# A minibinder on the At1g61320/AtMIF1 LRR domain-containing protein

The starting design was a 77-residue minibinder that laid its third strand alongside a strand of the target, the At1g61320/AtMIF1 LRR domain-containing protein from Triticinae. All structures and binding outcomes here were computed, not measured.

Target sequence: MTYNHWPCDENPLVLGFVPQLWKLSLANANLSGKILNLSKLLANAPTVSDLYLDFLSEKIWVQPECPKVLAPVLAKLRFLNLDHHPEECDISWTMFVLEAAPHIEELCITVWDHKCRMESQKSFSEISDVKWEPSDPHFKHKNLARLIIYGFQSDGNFTGYIRCVIQAAVNIREVSLHDRKVCEFCAEKFPHMEVRPSSYPRTTEEVELLRKKMTAASASTSPDILFHS

Starting binder: SRERERSRRRVEARLRRLHREGIISRYNLRRFLRVVREDGVESASKRLVRLPGGSILLIIKFVDPRGRTSLFILLVR

Modelled complex:
């Protein structure tokens, strides 16, 4: 038997100092199949106001970190965009990011059922035995104005998450929900592949029921909850 | 200004060349073109970085008229 594999290290990407860095986009950042540590990634870029992370259904796992550790590197963050988030992974970890980043104005999450990269989904369920948890369960966020979700489905995980965001974001004005996107590569390479049926609401009655679930009586705010076609 | 518009058109042309050469996808080309237009990007540079293990990163840097930097990091191989 031979040892023929030294796993690629933790996060191989280390940003040097970049003057006036305001936007950072990491597309396809699964370089080692390891944990993404946000405080280390942004240690030399605390000025970033717009952060885009493309998971591409890869092995990127975001290390849970205390809000006190994250706050210095997220101090200027205003826009967070999480693209190609694996459908099977819980998006609730973003509540912890909201707690650490008081100036976020908009959070956009695209959840994608991406079949042409099936092998990568396996790693999320095996990496962490530590759950994300807010340090203050009564946390309030004063600046979040928009929550945008692509790939929304009518299930308890999404509706529960949205309810938690609405309860925490005391000045939220808009929740914009979109159905799943079709992966262009999957559509081209596998034109006969069946897409899982969407549970996205289609009728006014379904939409109104979901609005009630999302704004349950304990919520003090009433954002516009928009279901896009 | 006319000089800024000309500079932006040169950046756009370089991005379209990257796509024609197969270095960036159509998805990323559209995303970068939108950023260039919305931010008024004045100049751009690119760098290829070979990582341990043989992977290649493309690093694209945009600079807007206020001197602010946008950094895009993609795995291309």

Binder Thr69, Leu71 and Ile73 formed backbone hydrogen bonds along the target from Gln20 to Ala27, while their side chains met a hydrophobic surface of target Leu13, Val18, Leu21, Leu24 and Leu26. Binder Arg68 and Ser70, together with Asp39 from helix 2, gathered around target Trp22 and Lys23.

## Along the paired strand

Per the model, T69F with L75Y moved binding far below the starting baseline. Binder Phe69 still touched target Val18 but lost the threonine's contact with Leu21 and backbone bond to Lys23. Binder Tyr75 met target Asn30 in place of Asn28 and Leu31. The rings may have been too bulky, though neither was tested alone.

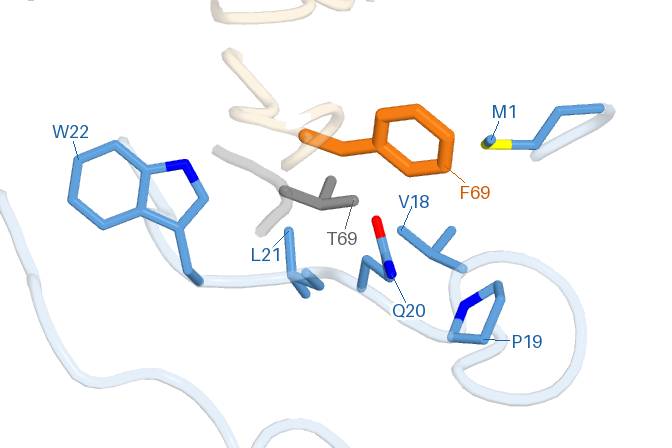
T69F beside target Val18 and Leu21, with the old side chain gray, the new one orange and target residues blue. In every panel, a dashed line is a polar contact in that particular model; the discussion ignores those that don't recur across predictions.

Swapping in G67I was predicted to leave a much weaker binder. Binder Gly67 had only grazed target Gln20, and with isoleucine the binder could not be placed reliably. This part of strand 3 may need glycine's small size or backbone freedom.

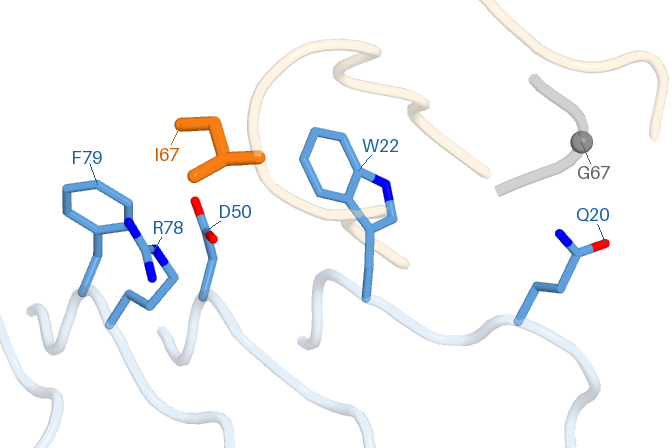
G67I, laid onto the earlier design's pose, near target Gln20 and Trp22.

The F72Y variant was a stronger predicted binder than the baseline. The binder's ring stayed against target Ser25 and now also reached Lys23. Tyrosine adds a hydroxyl while keeping the aromatic surface, which plausibly suited these polar neighbours. This variant became the baseline.

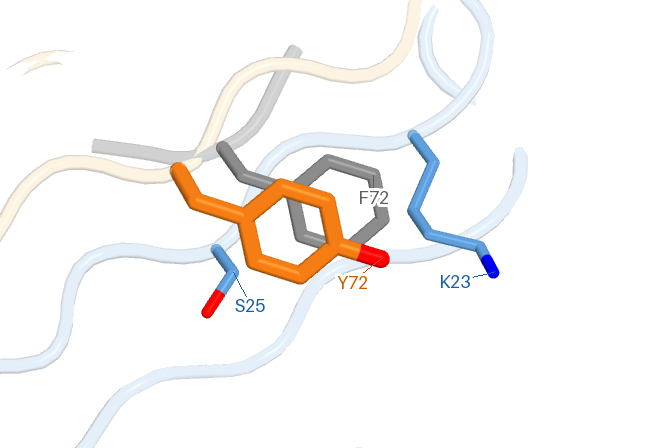
F72Y with target Lys23 and Ser25.

Modelled binding after R26K and L75V stayed about level, and the baseline was kept. Binder Val75 rested on target Asn28 as leucine had. In helix 2, Lys26 lost the arginine's salt bridge to target Glu188, and binder Arg30 lost its bridge to target Glu184, suggesting that these charge pairs contributed little.

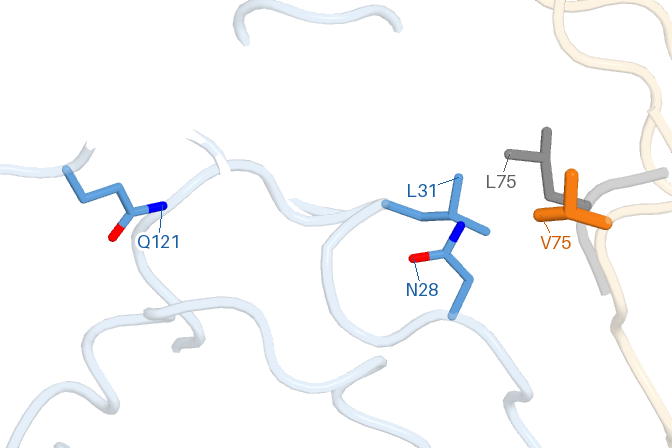
L75V near target Asn28 and Leu31.

## Around target Trp22 and the adjoining strand

Introducing D39S and R50Y left a far weaker binder in the model. Binder Asp39 had lain against target Trp22 and formed a salt bridge with Lys23, whereas the short, neutral serine hardly reached either. Binder Tyr72 also came off target Lys23. On strand 1, Tyr50 gave up only a faint contact with target His5, so the missing acid seemed the likelier cause.

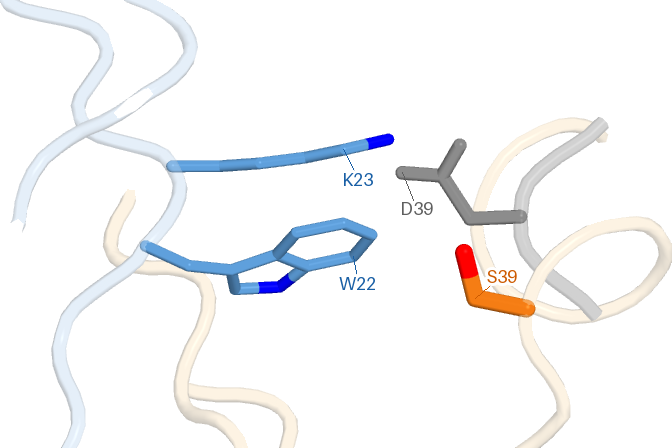
D39S beside target Trp22 and Lys23.

The variant carrying I59M and S70W was predicted to bind much more weakly than the baseline. On strand 2, binder Met59 lost the isoleucine's packing against target Met1 and Tyr3. Binder Trp70 hydrogen-bonded to target Ser25, where serine had bonded to Trp22. Other contacts rearranged, including loss of the bond from binder Arg31 to target Ser25. Either lost packing or crowding by the large ring could have been responsible.

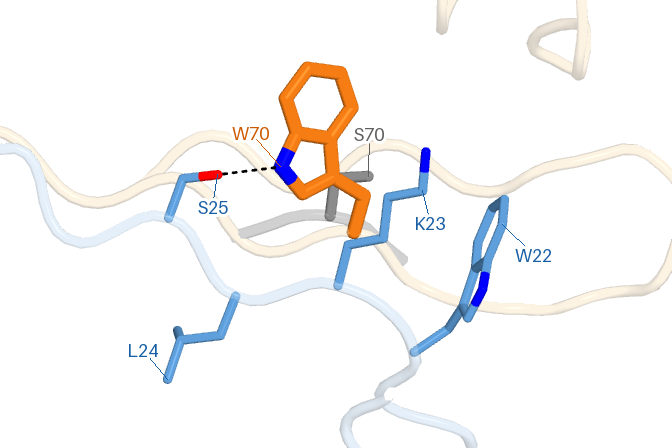
S70W with target Trp22, Lys23 and Ser25.

Computed binding fell steeply after I73P and L74M. Binder Ile73 had made backbone hydrogen bonds with target Ser25 and Ala27. Proline, which lacks an amide hydrogen, lost these and the packing against target Tyr3 and Leu13, touching only Pro12 and Leu26. Binder Met74 lost the leucine's contact with target Ala27. Broken strand pairing was the probable explanation.

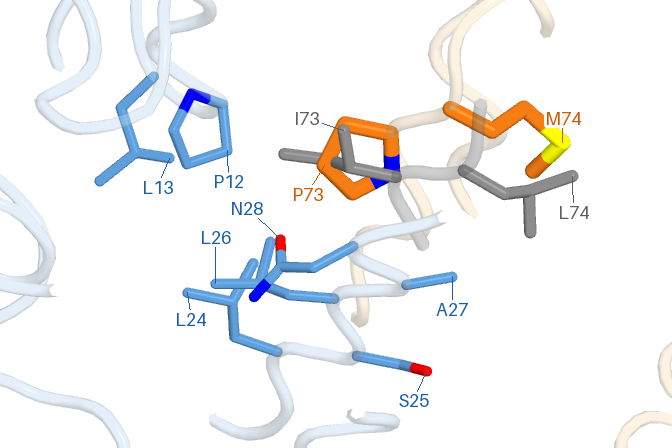
I73P and L74M near target Pro12, Leu13, Ser25, Leu26 and Ala27.

Substituting D39E and R68G was expected to weaken binding greatly. Binder Glu39 kept the salt bridge to target Lys23 but left Trp22, and Gly68 had no side chain to replace the arginine on that ring. Binder Ser70 also lost its hydrogen bond to target Trp22. Preserving the charge pair apparently could not make up for uncovering the tryptophan.

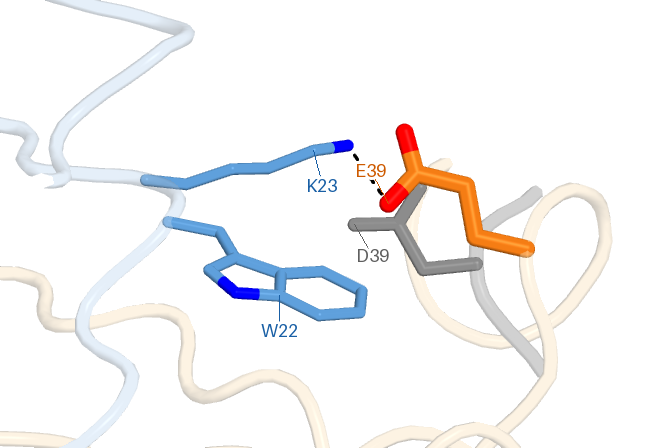
D39E beside target Trp22 and Lys23.

## Both faces of strand 3

The T69V and L74M variant was a stronger predicted binder than the baseline, and replaced it. Binder Val69 gave up the threonine's hydrogen bond to the backbone of target Pro19, but packed against Gln20 as well as Val18 and Leu21. Binder Met74 only brushed target Ala27. Binder Tyr72 gained a hydrogen bond to target Lys23, while the salt bridges from binder Arg26 and Arg30 disappeared. Valine, shaped like threonine but nonpolar, may have suited the hydrophobic patch, although its effect was not isolated.

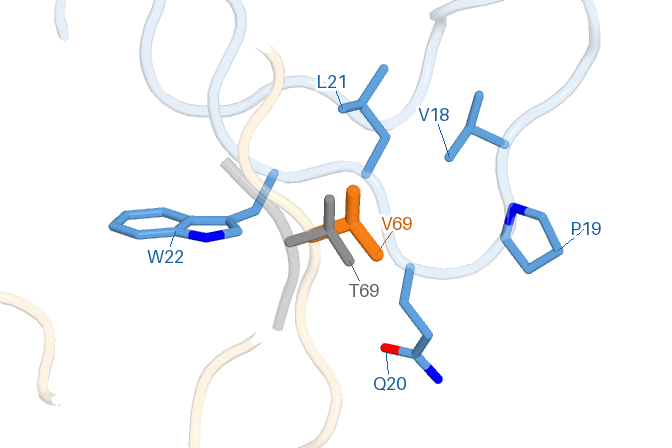
T69V among target Val18, Pro19, Gln20 and Leu21.

Per the model, binding moved downward after S70E and L71Y. Binder Glu70 traded the serine's hydrogen bond to target Trp22 for packing on that residue and a salt bridge with Lys23. Binder Tyr71 retained the leucine's backbone bonds and its contact with target Leu21. The binder shifted, perhaps to accommodate the larger side chains.

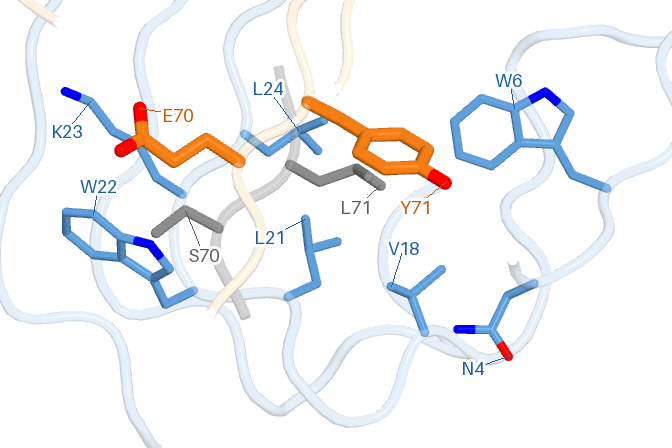
L71Y and S70E near target Leu21, Trp22 and Lys23.

Swapping in G67T gave a weaker predicted binder. Binder Thr67 gained a hydrogen bond to target Gln20, but binder Tyr72 lost its bond to target Lys23, and binder Arg31 left target Tyr52. As with isoleucine, a branched side chain seemed to fit this position less well than glycine.

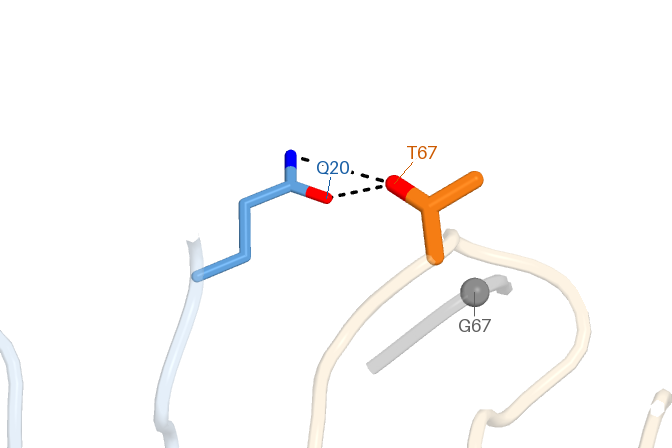
G67T beside target Gln20.

## Helix 2 and the ends of strand 3

The variant with R31P and L75P was modelled as a stronger binder and became the baseline. Binder Pro31 abandoned the arginine's contacts with target Ser25 and Tyr52. Binder Pro75 settled against target Ala27, whereas Leu75 had by then lacked a stable partner. The binder shifted, and its Arg26 regained the salt bridge to target Glu188. These contacts did not clearly explain the gain.

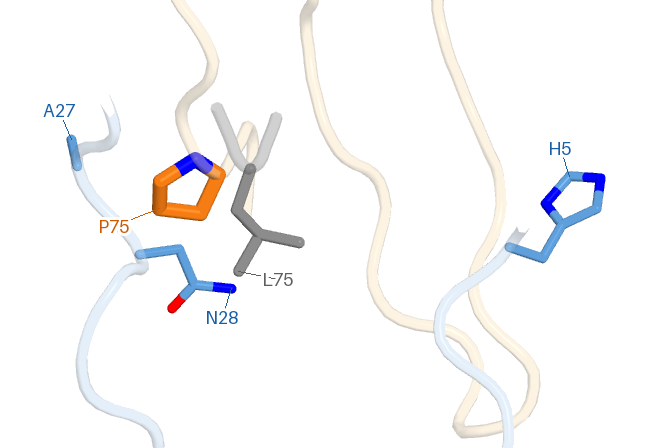
L75P near target Ala27 and Asn28.

Predicted binding dropped sharply after V35R and R68M. Binder Val35 had scarcely touched target Lys23, and arginine put a positive charge close to that lysine. Binder Met68 kept contact with target Trp22 and added Gln20. Repulsion was a plausible cause, though removing binder Arg68 may also have mattered.

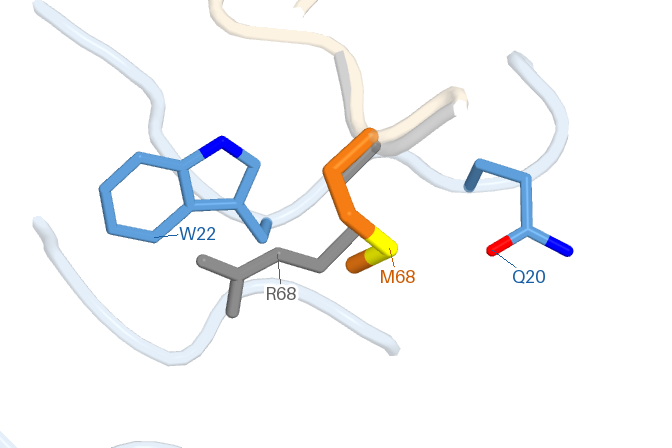
R68M with target Gln20 and Trp22.

## The hydrophobic surface and the target's N-terminus

Introducing I73A left a weaker binder in the model. Binder Ala73 kept the backbone bonds to target Ser25 and Ala27 but no longer reached Leu13 or Leu26, and the binder moved. This suggested that side-chain packing mattered here alongside strand pairing.

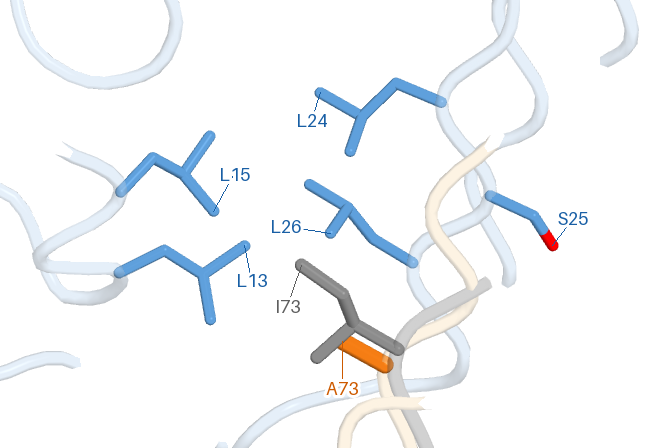
I73A near target Leu13 and Leu26.

The R50P and V69T variant was about equal to the baseline in predicted binding and was not carried forward. Binder Pro50 made a backbone hydrogen bond to target His5, where arginine had held no lasting contact. Binder Thr69 regained its bond to target Pro19 and lost the packing against Gln20. Either valine's advantage was small or the two changes offset each other.

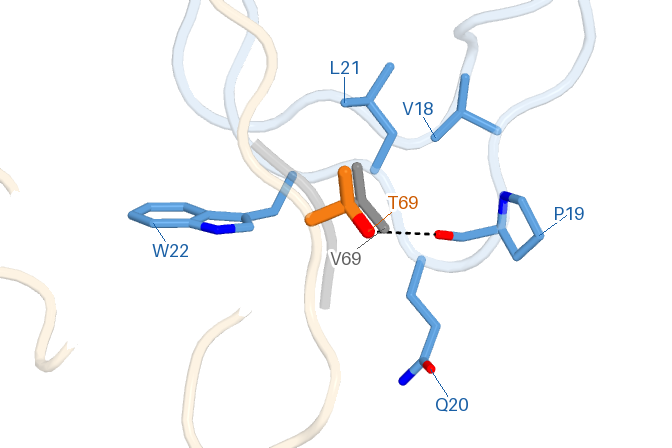
V69T among target Val18, Pro19, Gln20 and Leu21.

## The whole interface

The best design carried R31P, T69V, F72Y, L74M and L75P. It was predicted to bind far better than the start, with a confidently modelled interface.

Final binder: SRERERSRRRVEARLRRLHREGIISRYNLRPFLRVVREDGVESASKRLVRLPGGSILLIIKFVDPRGRVSLYIMPVR

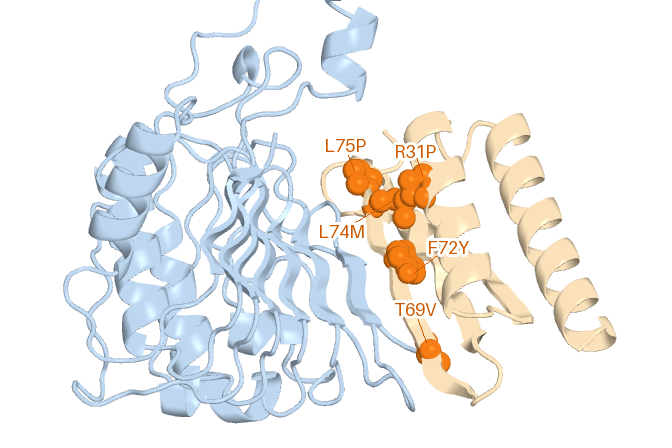
The final complex, with the target pale blue, the binder pale orange and side chains that differ from the start as orange spheres.

The predictions favored unbroken strand pairing through binder positions 69, 71 and 73, with compact valine or threonine at 69, leucine at 71 and isoleucine at 73 facing the target's hydrophobic surface. Around target Trp22 and Lys23, they favored binder Asp39, Arg68, a small hydrogen-bonding Ser70 and the hydroxyl-bearing ring of Tyr72. Proline was accommodated at binder position 75, beyond the paired stretch.

They disfavored branched replacements for binder Gly67 and trimming Ile73 to alanine. On the less direct evidence of paired changes, they also argued against proline at 73, bulky rings at 69 to 71, uncovering target Trp22, and placing a positive charge beside target Lys23.